Substitutions in a minibinder against SsrA-binding protein

The target is SsrA-binding protein from the Patescibacteria group.

Target sequence: MTEYIRNKRVSFDFEILETYEAGVVLFGHEVKALRAGKASLNGAYVVIRGGEAWLLGASISPYQVANTPKSYDPERTRKLLLKPKELAELEQKGEQQGLTIVAIKWYNSGRHIKLQIALARGKKKADKREKLKERDTKRDIQRILKSQ

Starting minibinder: GMTLLELYEKAKELAAELAGINPKYYYLFWYDPETGEFGIDAFDDDDNPAITEEDRQRIIAALQEAAQ

This is the structural model for those sequences.
């Protein structure tokens, strides 16, 4: 297992309660960029809508600008792949007061890059701002995906 | 052309059609539009690999045709 990128802020802002290992639907150039460390999880979070998990706020820079489509958005919303039991558990627990789903690290597992995510409790009143972002994103997820 | 998410959903359909793999299994997926390469795996409820290398090659070939 090779770790490529770690969210440096999450341990300062949150208490980690439970971790999960997620697949992610990626472009090949994103895989290359992640392996080169050209990414950031600062401010990244996860929303669950309609039995689907989405990663928001994660940045993956172009690996080689000339080989990356001009329309590519480094902060595009990305689909996470989780087992049905994990999705149900995260959806239920993620709705509890004071809890949110944060991104911990990008790492390699076999032939695929995976994301470790976590159910977490905010240590400060930053929870209100994060919950407002989650609410707004859940409401607008279909529109956001269409624009990508 | 097909979006990345559309290709992911197509990959699950092709896995079911060509190899009989349950589309509700746990899947992993990526696509490189520059090279035309795909990565796909699926795992059953006991975390055993559900796609043989032979079936993976068949699924990827069909995906490459769909992406054209």
């Amino acid at each position: 297992m090779t770790e490529y990128i770690r969210n440096k802020r999450v341990s300062f802002d949150f208490e980690i309660l439970e971790t999960y290992e997620a697949g992610v639907v990626l472009f090949g150039h994103e895989v290359k960029a992640l392996r080169a460390g050209k990414a950031s999880l600062n401010g990244a979070y996860v929303v669950i809508r309609g039995g689907e998990a989405w990663l928001l706020g994660a940045s993956i820079s172009p690996y080689q600008v000339a080989n990356t489509p001009k329309s590519y958005d480094p902060e595009r919303t990305r689909k996470l792949l989780l087992k049905p039991k994990e999705l149900a558990e995260l959806e239920q627990k993620g709705e509890q007061q004071g809890l949110t789903i944060v991104a911990i690290k990008w790492y390699n597992s076999g032939r695929h890059i995976k994301l470790q995510i976590a159910l977490a409790r905010g240590k400060k009143k930053a929870d209100k701002r994060e919950k407002l972002k989650e609410r707004d994103t859940k409401r607008d997820i279909q529109r956001i995906l269409k624009s990508q | 052309g097909m979006t990345l998410l559309e290709l992911y959903e197509k990959a699950k359909e092709l896995a079911a059609e060509l190899a009989g793999i349950n589309p509700k299994y746990y899947y992993l997926f990526w696509y490189d539009p520059e090279t035309g390469e795909f990565g796909i795996d699926a795992f059953d409820d006991d975390d055993n690999p559900a796609i043989t290398e032979e079936d993976r090659q068949r699924i990827i070939a069909a995906l490459q045709e769909a992406a054209q």

Nothing here has been assayed; all structures and effects on binding are model predictions.

The first design makes p.Tyr31Trp in the binder's first strand, where Tyr31 forms backbone hydrogen bonds with target Leu26 and Gly28. The change is predicted to help binding. Trp31 keeps those bonds and adds packing against target Phe27, while binder Trp30 gains contact with target Gly28. The larger ring probably covers more nonpolar surface. This design becomes the template for further substitutions.

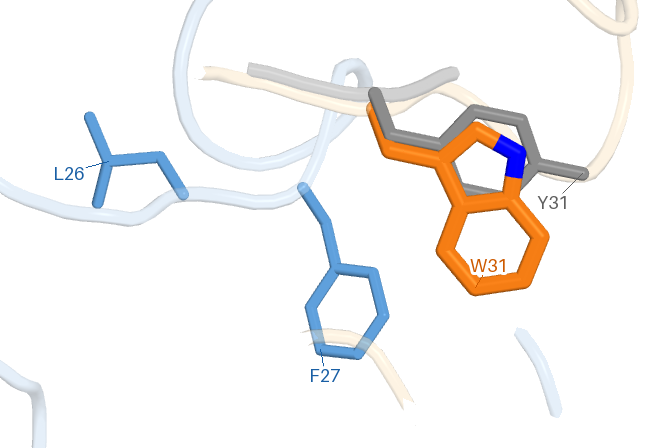
Binder p.Tyr31Trp, with the old side chain gray, the new one orange, and target Leu26 and Phe27 blue. Dashes in these pictures mark polar contacts in a single prediction; the text follows the consensus of the predictions, so the two can differ.

In the binder's first helix, p.Leu4Arg replaces a leucine resting against target Val25, Leu26 and Phe27. In the model, this strongly disfavors binding. No reliable complex emerges, probably because a charged group suits this hydrophobic patch poorly.

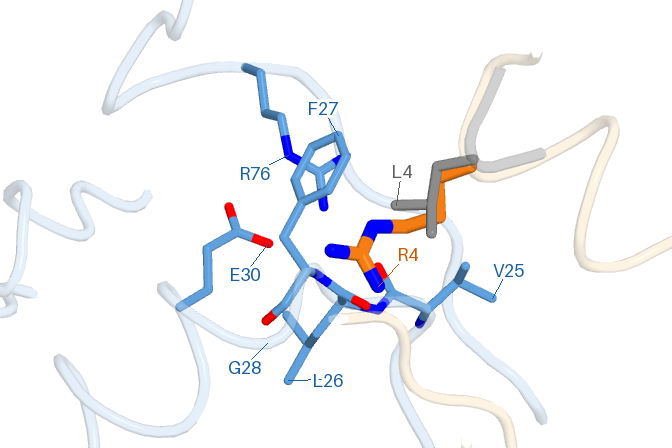
Binder p.Leu4Arg, laid onto the template's pose, near target Val25, Leu26, Phe27 and Arg76.

Next, p.Asp47Ser replaces a loop residue salt-bridged to target Lys83, and p.Arg56Ala removes a second-helix positive charge near target Arg111. Predicted affinity declines sharply, and the binder cannot be placed with confidence. Losing the bridge may matter, but the two effects are not separated.

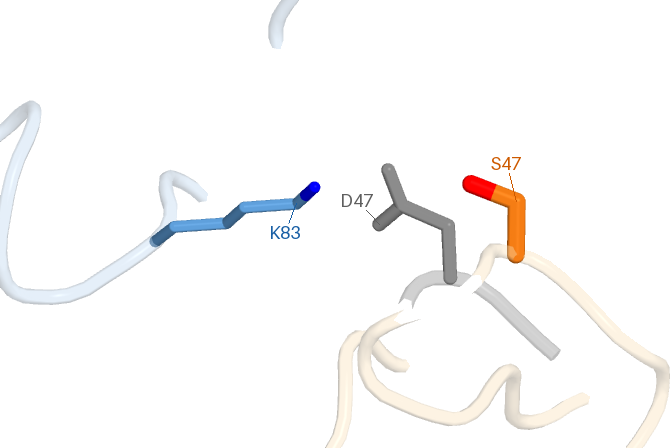
Binder p.Asp47Ser beside target Lys83.

Both p.Phe29Gln and p.Trp31Glu lie in the first strand, where the original rings contact target Val25 and Phe27, respectively. Relative to the template, the pair greatly lowers predicted affinity. There is no dependable pose, plausibly because polar side chains cannot replace aromatic packing on this nonpolar surface.

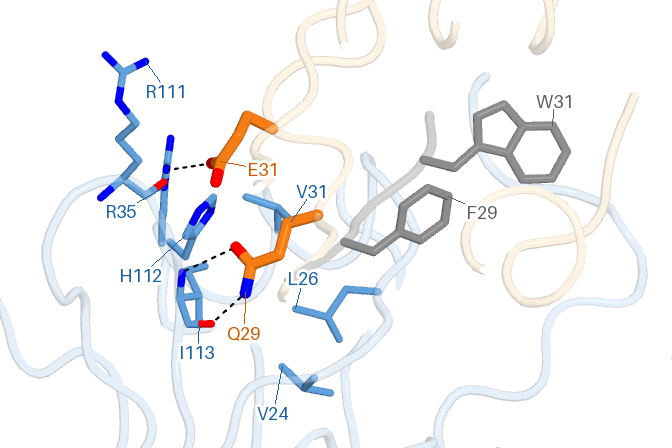
Binder p.Phe29Gln and p.Trp31Glu, with target residues including Val24, Leu26, Val31 and His112.

On its own, p.Arg56Gln neutralizes the binder arginine near target Arg111. Per the model, it probably lowers affinity. Gln56 only grazes that target residue. Relieving charge repulsion would ordinarily help, so the contacts do not explain the loss.

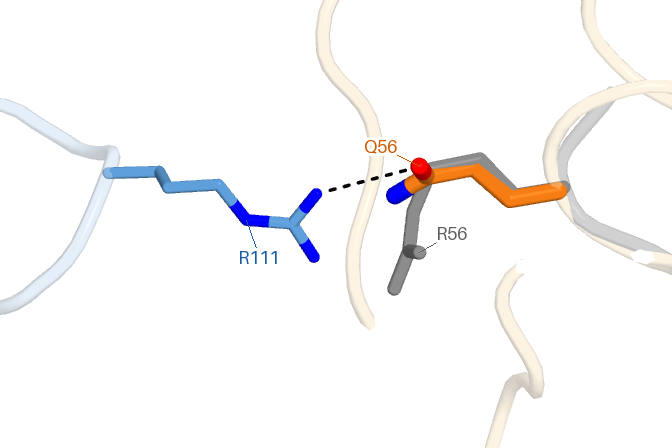
Binder p.Arg56Gln beside target Arg111.

Another design combines p.Leu4Glu, facing target Val25 through Phe27, with p.Trp31Tyr, which reverts the ring against target Phe27. The changes are predicted to hurt binding badly, and no credible complex results. This sequence differs from the start only by Glu4, so the patch appears to reject negative as well as positive charge.

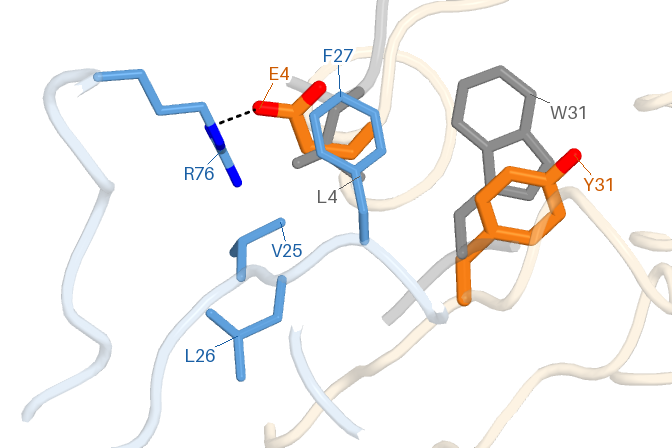
Binder p.Leu4Glu and p.Trp31Tyr with target Val25, Leu26, Phe27 and Arg76.

The pair p.Tyr8Phe and p.Ile40Glu alters a first-helix tyrosine lying against target Val25, Lys79 and Leu81, and a second-strand isoleucine that brushes target His112. Together they strongly disfavor modelled binding. Phe8 keeps the same partners, Glu40 has no lasting target contact, and the binder shifts. The lost hydroxyl could be responsible, or the new charge could disturb the binder's own packing.

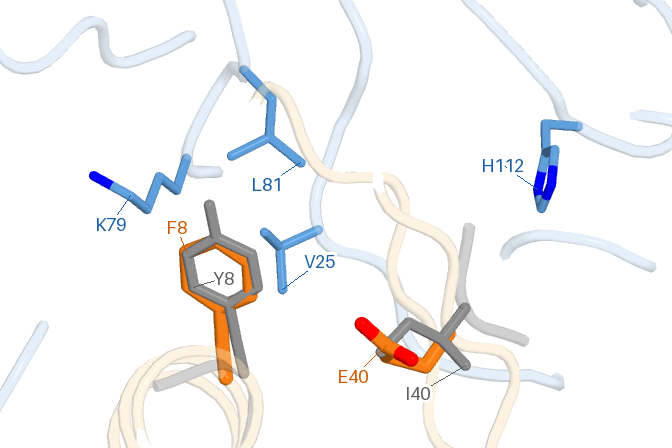
Binder p.Tyr8Phe and p.Ile40Glu with target Val25, Lys79, Leu81 and His112.

With p.Tyr8Asn and p.Phe29Ile, two binder rings touching target Val25 are replaced at once. Computed affinity falls steeply, and the binder's placement becomes uncertain. Either smaller side chain may leave this hydrophobic surface poorly covered.

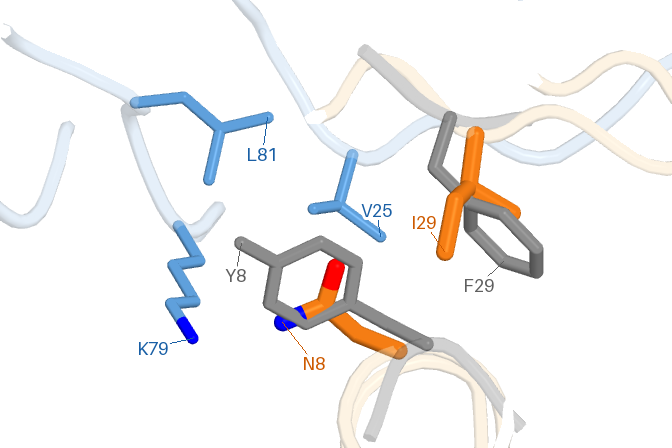
Binder p.Tyr8Asn and p.Phe29Ile with target Val25, Lys79 and Leu81.

Next, p.Phe29Met changes a contact with target Val25, while p.Asp32Val replaces an aspartate that sits against target Gly28 and forms a salt bridge with target Lys32. Against the template, this greatly reduces expected affinity. The model finds no convincing arrangement, which could reflect the missing ring, the missing charge or both.

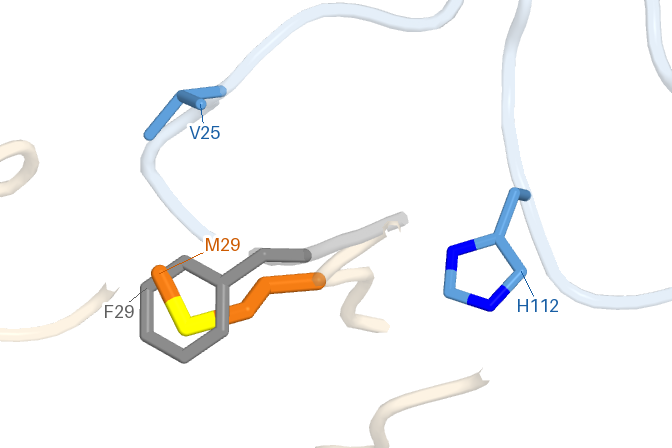
Binder p.Phe29Met, laid onto the template's pose, with target Val25 and His112.

The substitution p.Asp32Glu lengthens the partner of target Lys32, and p.Asp41Asn accompanies it in the second strand. Binder Asp41 forms a salt bridge with target Arg111 and both touches and hydrogen-bonds to target His112. The variant is predicted to leave the binder far less able to bind, with no trustworthy pose. Although both changes are conservative, reach at position 32 or charge at 41 may be tightly constrained.

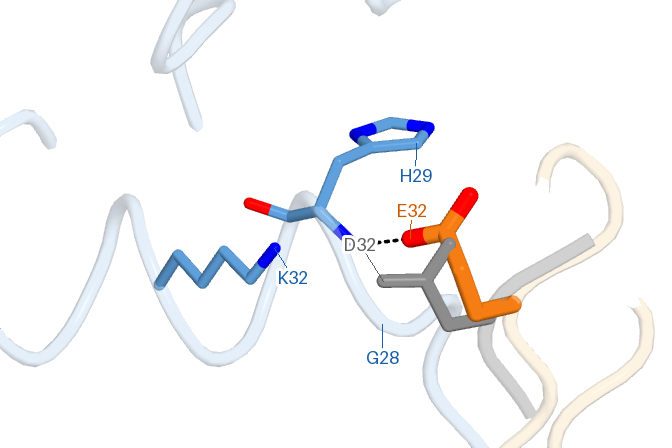
Binder p.Asp32Glu with target Gly28, His29 and Lys32.

In a binder loop, p.Lys24Arg alters a residue with no stable target contact, while p.Trp31Tyr changes the ring on target Phe27. According to the model, the pair probably lowers affinity. Arg24 just reaches target Pro84, and Tyr31 keeps its backbone bonds but loses target Phe27. That lost packing is a plausible cause, consistent with the first design.

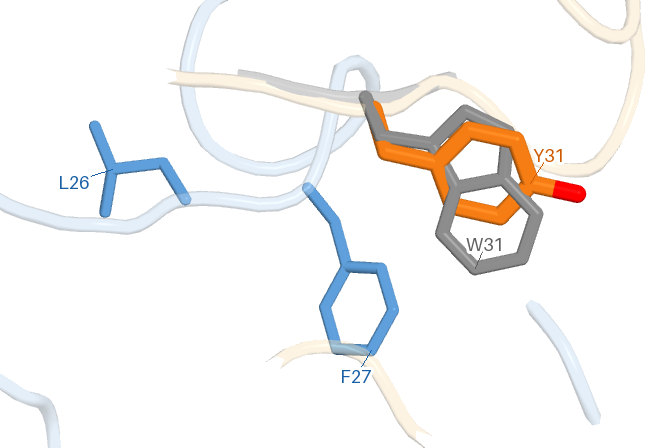
Binder p.Trp31Tyr with target Leu26 and Phe27.

The substitutions p.Asp32His and p.Asp47Glu change the salt-bridge partners of target Lys32 and Lys83. They are predicted to hurt binding severely, and the complex is no longer well defined. Histidine is mostly neutral and glutamate holds its charge farther out, so either bridge could suffer.

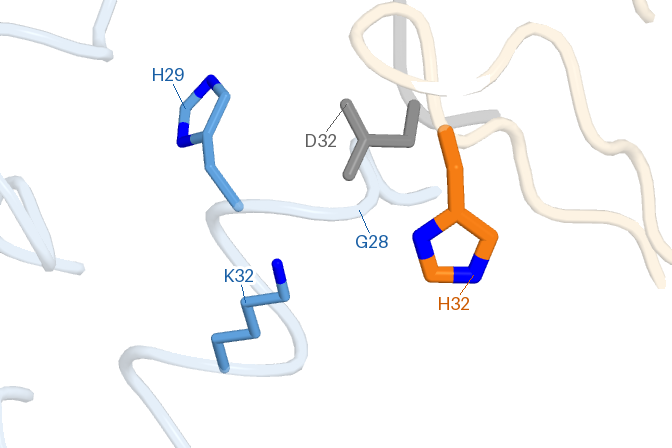
Binder p.Asp32His with target Gly28, His29 and Lys32.

Next come p.Glu34His, at a loop residue resting on target Asn67, and p.Phe43Tyr, at a second-strand position without persistent target contact. In the model, the combination favors binding. His34 keeps the packing and adds a hydrogen bond to target Asn67, while Tyr43 still has no regular partner. The new bond is an attractive explanation, though neither substitution is isolated. Both enter the template.

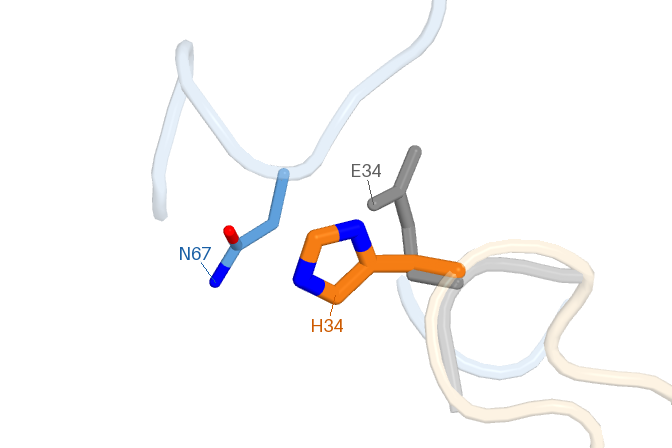
Binder p.Glu34His beside target Asn67.

With p.Asp41Trp, a large aromatic replaces the aspartate engaging target Arg111 and His112. Predicted affinity drops sharply, and no reliable pose remains. Tryptophan cannot make the salt bridge and may also crowd this polar site.

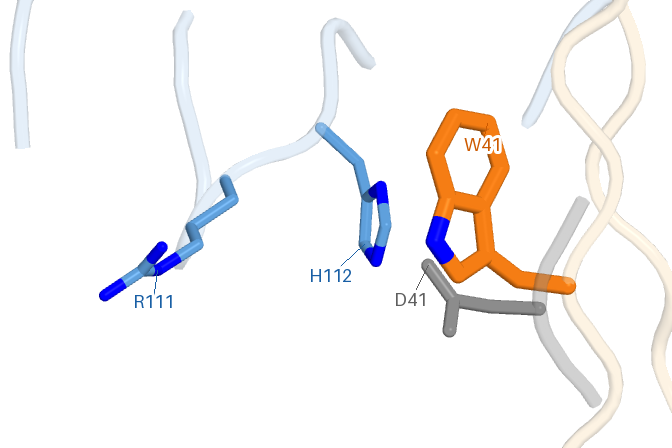
Binder p.Asp41Trp with target Arg111 and His112.

The following design joins p.Leu4Ile, on target Val25, Leu26 and Phe27, with p.Lys24Asn, at the loop lysine that lacks a steady partner. Compared with the template, it raises predicted affinity. Ile4 meets the same residues, and Asn24 lightly touches target Pro84. A better hydrophobic fit or a more favorable loop conformation is possible, but the contacts do not settle it. Both substitutions are carried into the template.

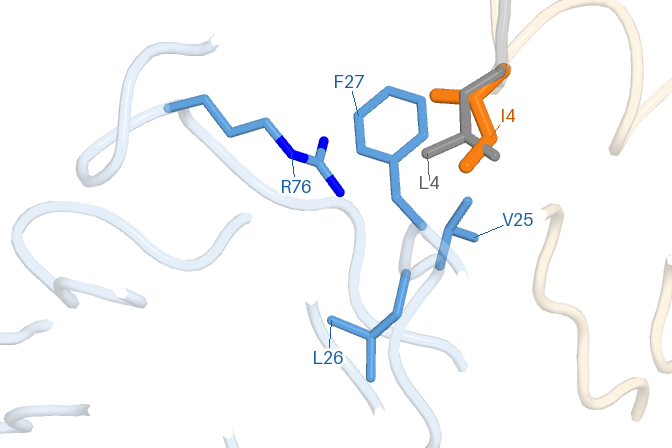
Binder p.Leu4Ile with target Val25, Leu26, Phe27 and Arg76.

Now p.Trp31Tyr is made alone, replacing the indole against target Phe27. The variant is expected to leave the binder much less able to bind. The backbone bonds to target Leu26 and Gly28 survive but the ring contact goes, supporting the idea that this packing gives tryptophan its advantage.

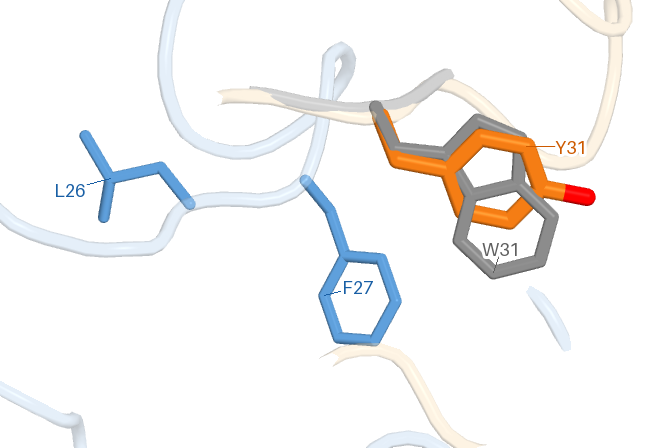
Binder p.Trp31Tyr beside target Leu26 and Phe27.

In the first strand, p.Tyr26Thr replaces a tyrosine that lies along target Leu81, Leu82 and Lys83 and hydrogen-bonds to target Lys114 and the Gly23 backbone. Per the model, it probably lowers affinity. Thr26 loses both bonds and only skims target Leu81 and Lys83, so it seems too short. Elsewhere, binder Asn24 settles against target Pro84 and binder Phe29 gains a backbone bond to target Leu26, but the bridge from binder Asp32 to target Lys32 breaks.

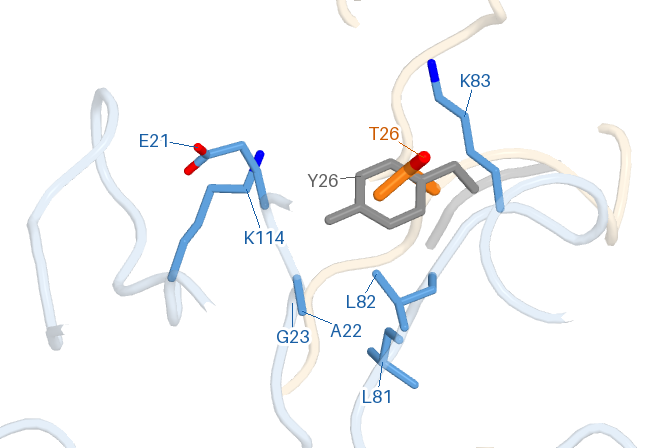
Binder p.Tyr26Thr, with target residues including Gly23, Leu81, Leu82, Lys83 and Lys114.

The pair p.Leu28Tyr and p.His34Glu changes a first-strand leucine on target His112 and the histidine bonded to target Asn67. It is predicted to hurt binding greatly. Tyr28 contacts target Gly23, His112 and Lys114, hydrogen-bonding to the lysine, while Glu34 scarcely reaches target Asn67. Binder Asn24, Tyr26 and Phe29 gain contacts with target Pro84, Glu21 and Leu26, respectively, but Tyr26 leaves target Leu81 and binder Asp32 loses its salt bridge. The new contacts apparently fail to compensate, and either substitution could be responsible.

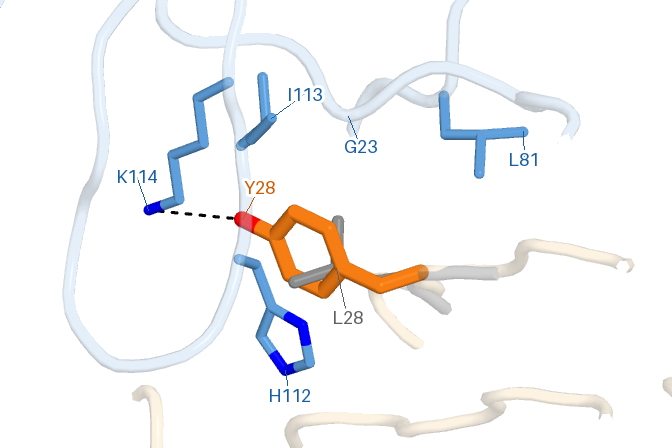
Binder p.Leu28Tyr, with target residues including Gly23, Leu81, His112 and Lys114.

Together, p.Ile4Leu and p.Trp31Tyr restore the starting residues at two binder positions touching target Phe27. Computed affinity declines markedly. Leu4 still covers target Val25 through Phe27, whereas Tyr31 retains only its backbone bonds. Since p.Trp31Tyr alone causes a large predicted loss on this template, it may be sufficient here.

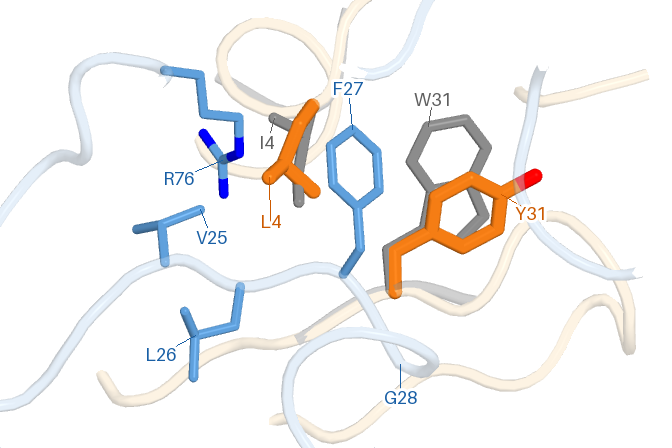
Binder p.Ile4Leu and p.Trp31Tyr with target Val25, Leu26, Phe27, Gly28 and Arg76.

The best design overall carries p.Leu4Ile, p.Lys24Asn, p.Tyr31Trp, p.Glu34His and p.Phe43Tyr. It is predicted to bind far better than the start, with a confidently modelled interface.

Final minibinder: GMTILELYEKAKELAAELAGINPNYYYLFWWDPHTGEFGIDAYDDDDNPAITEEDRQRIIAALQEAAQ

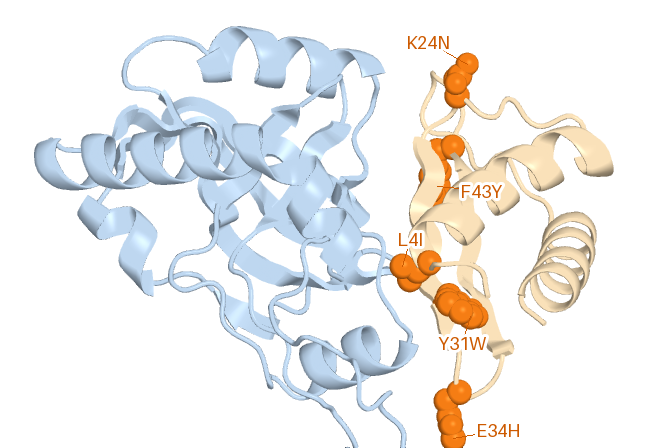
The whole final complex, with the target pale blue, the binder pale orange and side chains that differ from the start as orange spheres.

The predictions favor a binder that pairs its first strand with the backbone of target Leu26 and Gly28 and covers target Val25 through Phe27 with hydrophobic side chains. Tryptophan at binder position 31 has the clearest support, alongside an aliphatic residue at 4. Binder Tyr8 and Phe29 also seem worth keeping, though they are only changed in pairs. At binder position 26, tyrosine is preferred to threonine, probably for its reach toward target Gly23, Leu81 and Lys114.

Around that core, the predictions favor retaining binder Asp32, Asp41 and Asp47 opposite target Lys32, Arg111 and Lys83, with the evidence for 32 and 47 coming only from paired changes. Binder His34, facing target Asn67, is favored together with Tyr43, as is Ile4 with Asn24. The model disfavors charge at binder position 4, tryptophan at 41 and glutamine in place of Arg56, as well as designs that gain new contacts while giving up the established packing and salt bridges.